Designing a small helical binder for a Dabb family protein

How does a small protein grip a surface that is partly oily and partly charged? This site, on a Dabb family protein from Segeticoccus rhizosphaerae, mixes hydrocarbon side chains with acidic and basic ones. Covering hydrocarbon pays because it releases water, while covering a charge costs unless a partner takes water's place. Every structure and outcome here is computed, and no affinity has been measured.

The target sequence: MTIRHIVLFRLREGVSHDDPRVAEAVAGSAGLRTTVPGGEDWRIGADTSGREVSADFGGVGDFETPAVLRAFLTHPDHVAAADRWTRIAVWTVCDLEIPSR

The starting binder, 90 residues long: SEFSPEEREDLRQAGTAAGNLLRMGEAAEEQGSAKSPEKRRERREALRELAEAREEFEDAFRNSSDPEEVRRLAERLREKFDRAADFVLF

The two are predicted to dock like this:
Amino acid sequence: MTIRHIVLFRLREGVSHDDPRVAEAVAGSAGLRTTVPGGEDWRIGADTSGREVSADFGGVGDFETPAVLRAFLTHPDHVAAADRWTRIAVWTVCDLEIPSR
Amino acid sequence: SEFSPEEREDLRQAGTAAGNLLRMGEAAEEQGSAKSPEKRRERREALRELAEAREEFEDAFRNSSDPEEVRRLAERLREKFDRAADFVLF
Repeated sequence: MTIRHIVLFRLREGVSHDDPRVAEAVAGSAGLRTTVPGGEDWRIGADTSGREVSADFGGVGDFETPAVLRAFLTHPDHVAAADRWTRIAVWTVCDLEIPSR
Repeated sequence: SEFSPEEREDLRQAGTAAGNLLRMGEAAEEQGSAKSPEKRRERREALRELAEAREEFEDAFRNSSDPEEVRRLAERLREKFDRAADFVLF
């Protein structure tokens, strides 16, 4: 059962988009597709719409099974990346079941 | 030494990951993001148990306690990490 993992990040009040910690958090998350097995489909990017309800950044990845997603989320590299985000942002997640293959 | 370089690094990473998860759990408590009061209480308990396991593990790992005791504490840490992850990462 393939899971589409979606994360939306909103920067905390007082954190500017050009804060070096933001660039570090984005780079660390972007790198997970290279360093964590099963996360090769993971992508992250900045919001382009600028609407009032928009988050500042979004990430998405398709994971072959719930177990593959769990391994990705609990991998030390991911936990370190998520910790960086926690310092500068709040986030929310939504995991969708999608058709396998 | 008592641990291969690979095992020592794995042990160090386990402690670091637990610390990072605890910090994330603190942020989640500040946000009040749990789906229900019951889930919030379960998260608090899981995080408290993880914090206790981490402290015990780090003390043993740092002070060169019996290697088998360190391994036993690492296994307990891993179990508490896995449970806390259900409430913080999922």

At the outset, the binder's first helix sets Asn20, Arg23 and Met24 against target Asp83 and its surroundings. Its third helix and tail reach target Arg70, Leu73 and Thr74. All edits are to the binder, and each trial is compared with the running best.

What happens when Leu21Val, Arg23Phe, Ala27Glu and Asp86Glu are made together? The set is predicted to be neutral, so the starting design stays. Phe23 gives up a salt bridge to target Asp83 and lies against target Thr86 and Arg87. Glu27 pairs with target Arg12, Glu86 keeps the bridge to target Arg70, and Val21 makes no lasting contact. Met24 loses target Trp91, so gains and losses may cancel.

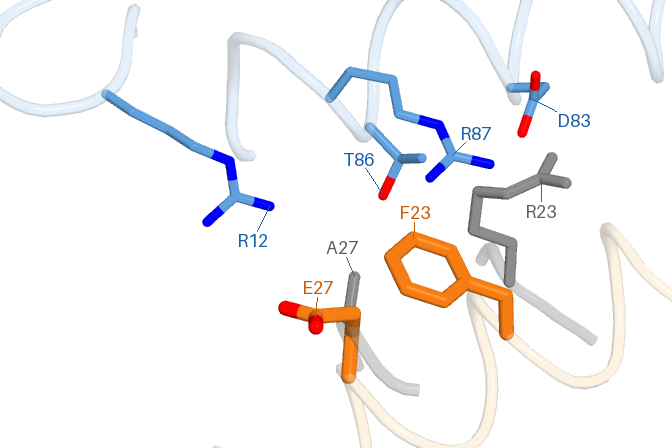
Arg23Phe and Ala27Glu near target Arg12, Asp83, Thr86 and Arg87, with old side chains gray, new ones orange and target residues blue. Throughout, dashed lines are the polar contacts of just the one model drawn; a bond that most other predictions lack is treated as absent in the text.

How about Arg23Asp, Met24Ile, Asp82Tyr and Leu89Phe? These are predicted to boost binding, and all four enter the running best. Asp23 reverses a charge, pairing with target Arg87 but sitting near the like charge of target Asp83. Ile24 adds target Val79 to methionine's contacts. Tyr82 trades a salt bridge to target Arg70 for contact with target Thr74, while Phe89 moves from that threonine to target His78, Val79 and Ala82. Fuller coverage of nonpolar surface is a plausible cause, though no single edit can claim it.

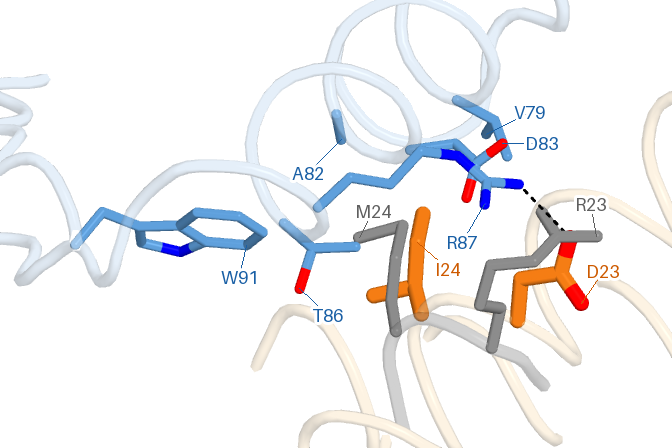
Met24Ile and Arg23Asp beside target Val79, Ala82, Asp83, Thr86, Arg87 and Trp91.

What do Asp23Met and Phe81Trp do? The pair scores far below the running best, and the binder can no longer be placed with confidence. Asp23 had paired with target Arg87, and Phe81 had rested on target Thr74 and Val79. The larger indole may not fit there, but without a reliable structure that is a guess.

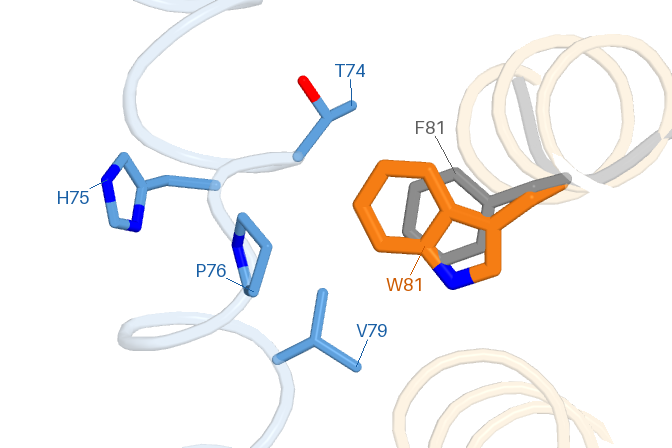
Phe81Trp with target Thr74, His75, Pro76 and Val79.

And Ala17Gly, Phe81Thr, Tyr82Leu and Asp86Ser? This combination is computed to be unfavorable. Gly17 loses alanine's contact with target Pro76, Thr81 fails to replace the ring on target Thr74 and Val79, and Ser86 merely grazes target Arg70, where there was a salt bridge. Leu82 still meets target Thr74. The smaller side chains probably leave too little interface.

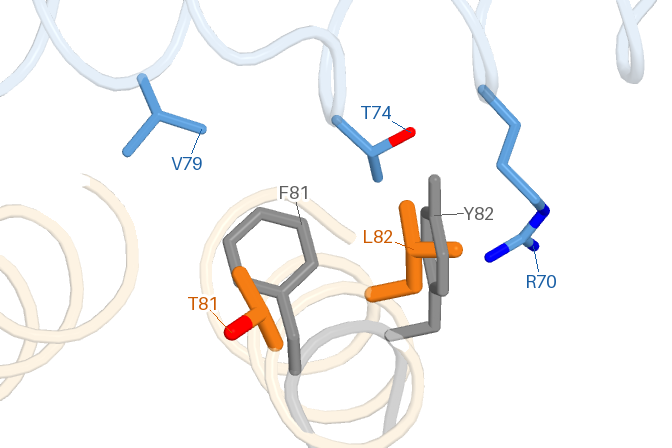
Tyr82Leu and Phe81Thr near target Arg70, Thr74 and Val79.

What comes of Asn20His with Phe90Leu? The pair is predicted to be beneficial and is carried forward. His20 keeps asparagine's contacts with target Val79 and Asp83, adds target Ala80, and hydrogen bonds to that aspartate. An imidazole suits such a boundary, offering both a flat face and a polar edge. Leu90 only brushes target Leu73 and Val93, whereas phenylalanine lay against target Arg70 and Leu73. Binder Ala27 and Ala28 also settle onto target Trp91. The contacts point toward the first helix, but the two edits are not separated.

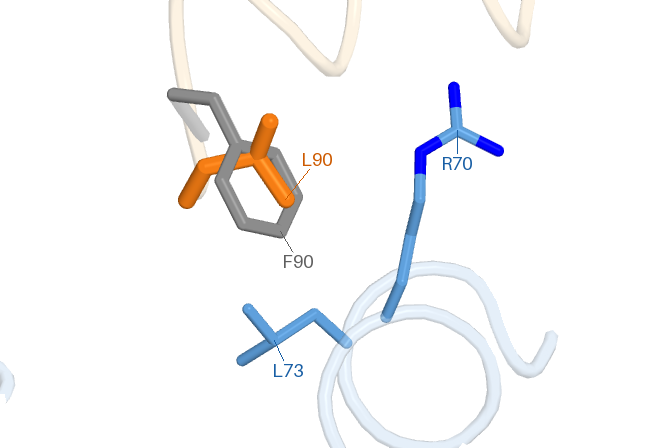
Phe90Leu beside target Arg70 and Leu73.

Does Leu90Pro alone make a difference? It is predicted to be neutral and is not kept. A faint contact with target Leu73 and Val93 becomes an equally faint one with target Asp95, suggesting that this terminal side chain carries little load.

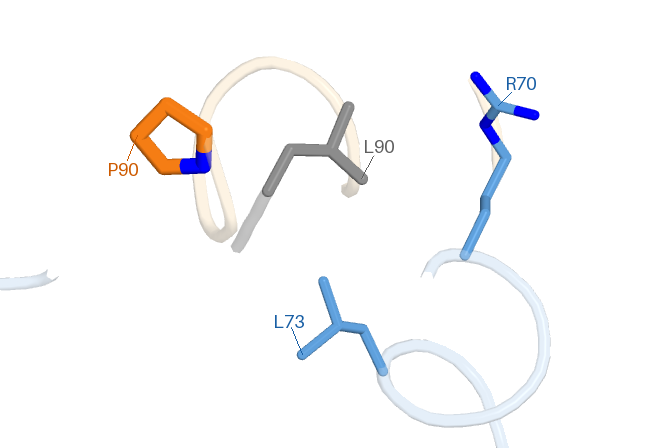
Leu90Pro with target Arg70 and Leu73.

What of Ala17Glu, Asp23Glu, Glu30Asp and Asp86Leu? The design scores level with the running best, which stands. Salt bridges from binder positions 23, 30 and 86 to target Arg87, Arg12 and Arg70, respectively, all disappear. In exchange, Glu17 reaches target Pro76 and Leu86 lies along target Arg70 and Thr74. New packing may offset the lost charge pairs, since arginine has a hydrocarbon stem as well as a charged tip.

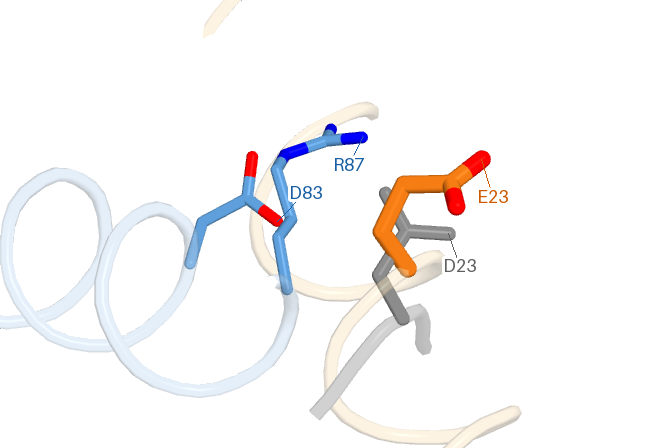
Asp23Glu near target Asp83 and Arg87.

How do His20Ser, Gln31Ile, Tyr82Trp and Phe89Tyr fare? They are predicted to diminish binding sharply. Ser20 still hydrogen bonds to target Asp83 but loses target Ala80. Ile31 stays on target Val90 and Trp91, yet cannot make glutamine's hydrogen bond to the backbone of that tryptophan. Trp82 reproduces tyrosine's contacts, and Tyr89 rests on target Leu73. The missing hydrogen bond and a hydroxyl brought near hydrocarbon are both suspects, although the contacts hardly explain so large a fall.

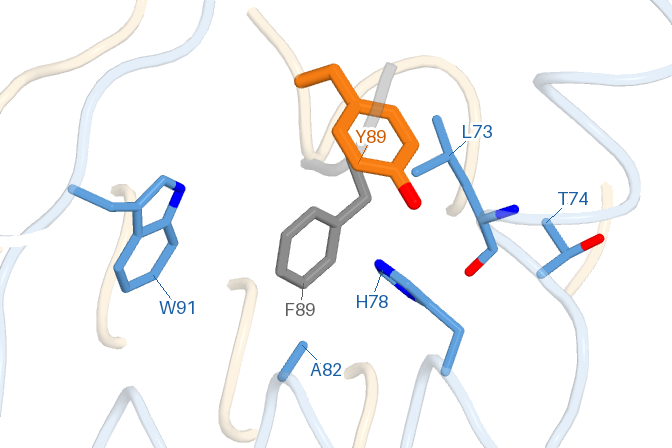
Phe89Tyr among target Leu73, Thr74, His78, Ala82 and Trp91.

What follows from Ala27Ser, Tyr82Asp, Phe89Leu and Leu90Asn? The result scores below the running best. Ser27 gains hydrogen bonds to target Arg12 and Thr86, and Asp82 regains its bridge to target Arg70, while Leu89 and Asn90 touch only lightly. But binder positions 27 and 28 leave target Trp91, and Gln31 loses its bond to that residue's backbone. The new polar contacts, which must compete with water, apparently do not cover the losses.

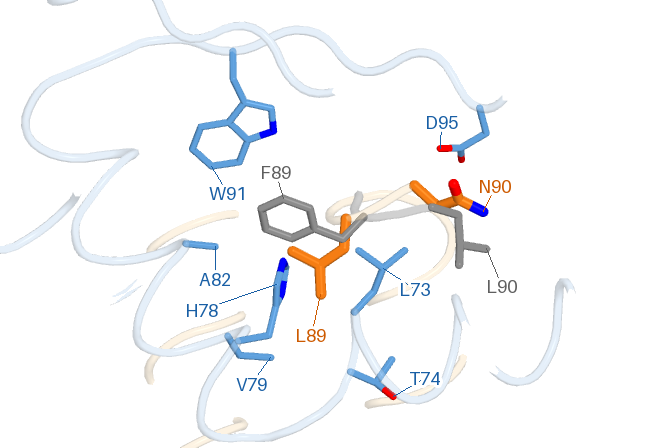
Leu90Asn and Phe89Leu with target Leu73, Thr74, His78, Val79, Ala82, Trp91 and Asp95.

What about Ala27Ile, Tyr82Phe, Phe89Ile and Leu90Phe? This set is predicted to be deleterious. The tail gains contacts: Ile89 meets target Leu73, His78, Val79 and Ala82, and Phe90 reaches a hydrophobic group including target Val7, Phe9, Trp85 and Trp91. Phe82 keeps most of tyrosine's contacts. However, Ile27 exchanges target Trp91 for target Arg87, Ala28 loses the same tryptophan, and Gln31 again loses its hydrogen bond. Burying the tail may come at the expense of the first helix.

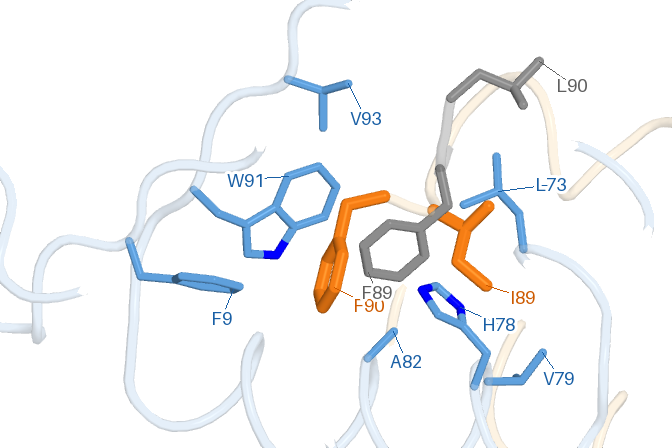
Leu90Phe and Phe89Ile near target Phe9, Leu73, His78, Val79, Ala82, Trp91 and Val93, with the old binder overlaid on the new pose.

Where do Gln13Lys, Gln31Tyr, Tyr82Glu and Asp86Trp lead? They are computed to be strongly unfavorable. Tyr31 abandons target Val90 and Trp91, hydrogen bond included, for target Arg12. Lys13 and Glu82 find no stable partner, and Trp86 only skims target Arg70 and Thr74. Both helices lose footholds at once, which may account for the size of the drop.

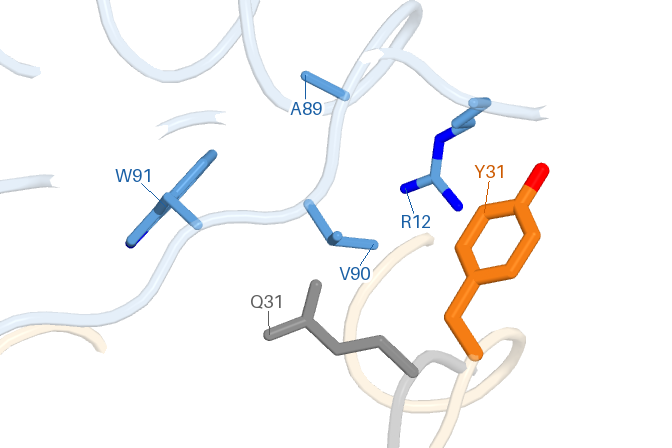
Gln31Tyr with target Arg12, Ala89, Val90 and Trp91.

What if the edits are Tyr82Asp and Asp86Lys? The predicted effect is neutral, and neither is retained. Both positions lose steady contact with the target, including the salt bridge to target Arg70, while Gln13 picks up target Pro76 and Asp23 presses closer to target Asp83. The contacts do not explain this tolerance, but it suggests the bridge is dispensable in some settings.

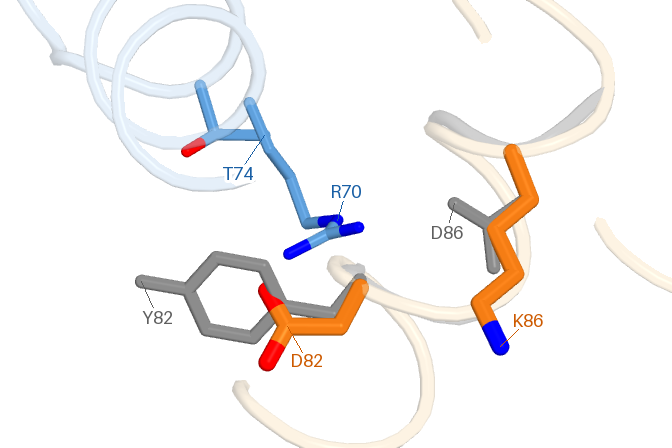
Tyr82Asp and Asp86Lys near target Arg70 and Thr74.

And Asp86Ser by itself? It scores below the running best. The bridge to target Arg70 gives way to a glancing contact with target Thr74, and farther off, Ala27 and Ala28 lose target Trp91. Lost charge is unlikely to be the whole story, since leucine and lysine were tolerated here alongside other edits. Serine may let the binder shift, though the leucine design lost those same tryptophan contacts without penalty, so the cause remains uncertain.

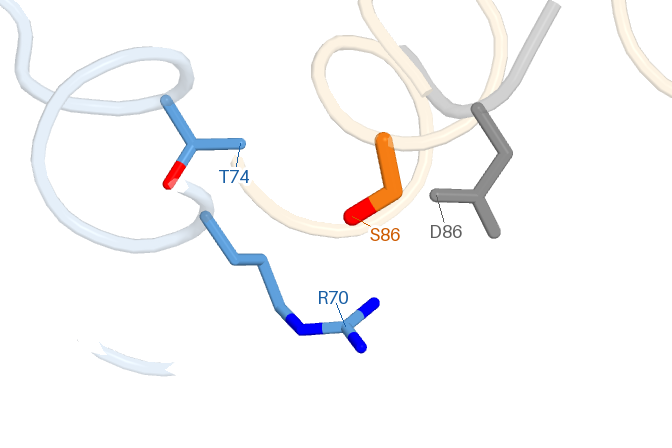
Asp86Ser beside target Arg70 and Thr74.

How does Asp23Arg do together with Phe81Lys? The pair is predicted to diminish binding. Arg23 switches the salt bridge from target Arg87 to target Asp83, on which it also rests, while remaining near the arginine's like charge. Lys81 scarcely reaches target Thr74, which the phenyl ring had covered. This trial alone cannot apportion the loss.

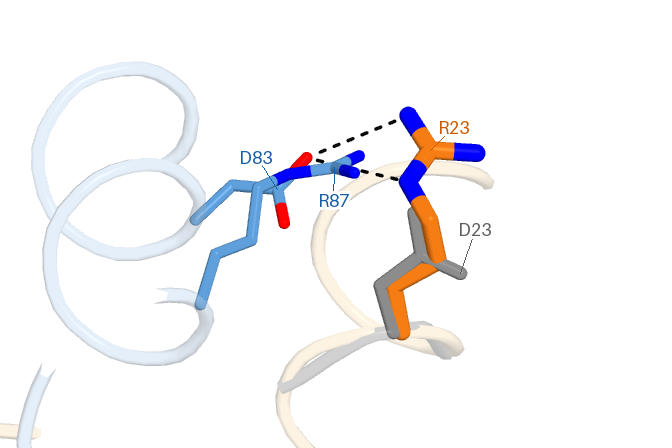
Asp23Arg with target Asp83 and Arg87.

What is the effect of Ala28Met, Glu30Asp, Gln31Leu and Phe89Tyr? The design scores far below the running best. Met28 loses alanine's place on target Trp91, the shorter Asp30 no longer pairs with target Arg12, and Leu31 keeps target Val90 but neither touches nor hydrogen bonds to the tryptophan. Tyr89 lies against target Leu73 and His78. The first helix seems to have lost its hold on the strand, though tyrosine at 89 now also appears in two large declines.

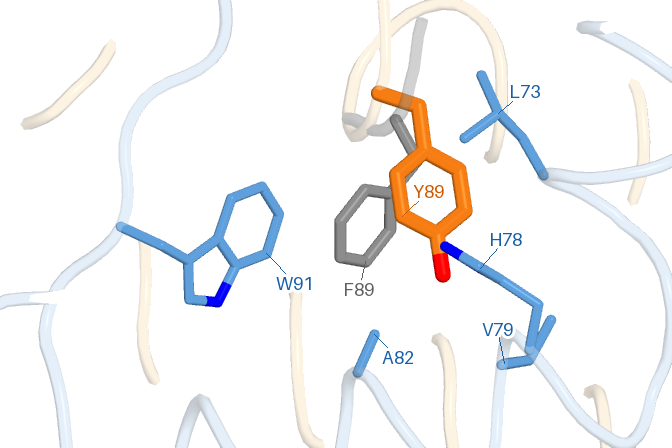
Phe89Tyr among target Leu73, His78, Val79, Ala82 and Trp91.

What do Gln31Arg and Phe89Val bring? They are computed to be unfavorable. Arg31 forfeits target Val90 and Trp91 and ends up near the positive charge of target Arg12. Val89 moves from the fringe of target Leu73 and His78 to target Val93, and Ala27 and Ala28 lose target Trp91. Repulsion and a loosened strand contact could both contribute.

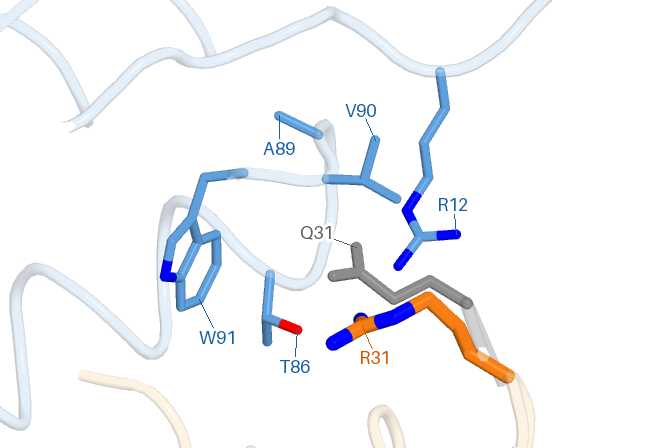
Gln31Arg near target Arg12, Thr86, Ala89, Val90 and Trp91.

What does Asp23Arg do alone? It is predicted to be beneficial and joins the running best. Aspartate paired with target Arg87 while crowding target Asp83; arginine does the reverse, and also lays its long side chain against that aspartate. Gln13 gains target Pro76 and Leu90 firms up on target Leu73. The added packing may tip the balance. Since the same edit lost ground with Phe81Lys, the lysine is implicated in that loss, and the second trial probably gained despite Arg23Asp.

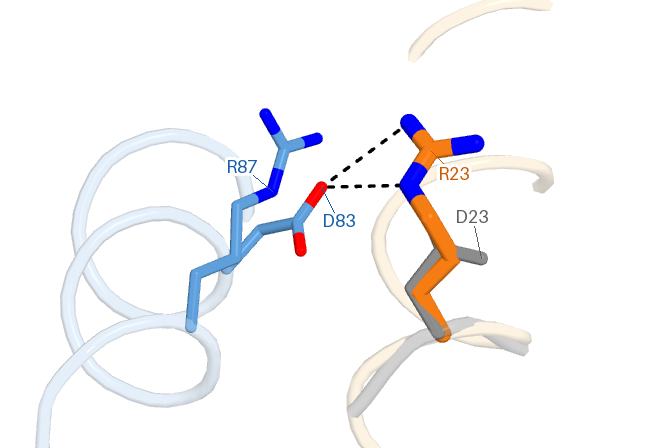
Asp23Arg beside target Asp83 and Arg87.

This design is the best overall. It scores far above the start, has a confidently predicted interface, and carries Asn20His, Met24Ile, Asp82Tyr, Leu89Phe and Phe90Leu, with the original Arg23 restored.

The final sequence: SEFSPEEREDLRQAGTAAGHLLRIGEAAEEQGSAKSPEKRRERREALRELAEAREEFEDAFRNSSDPEEVRRLAERLREKFYRAADFVFL

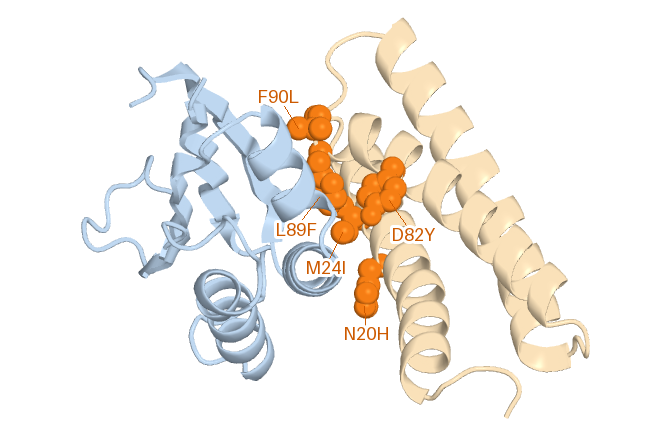
The whole final complex, with the target pale blue, the binder pale orange and side chains that differ from the start as orange spheres.

So what does this target want? On the binder's first helix, the predictions favor His20 and Arg23 converging on target Asp83, and hydrophobic Ile24 over target Val79, Ala82 and Thr86. They favor small alanines at 27 and 28 against target Trp91, with Gln31 hydrogen bonding to its backbone. On the third helix they favor phenylalanine at 81, over target Thr74 and Val79, and at 89, against target Leu73, His78 and Val79. Tyr82 and Asp86 serve target Arg70 but appear more replaceable, and position 90 accepts leucine or proline.

The clearest predicted liabilities are serine at 86 and lysine at 81. Every design that replaced Gln31, or that exchanged Phe81 or Phe89 for something else, also scored lower, although always with other edits present. Extra salt bridges or a more deeply buried tail are not, on these predictions, worth loosening the hold on target Trp91.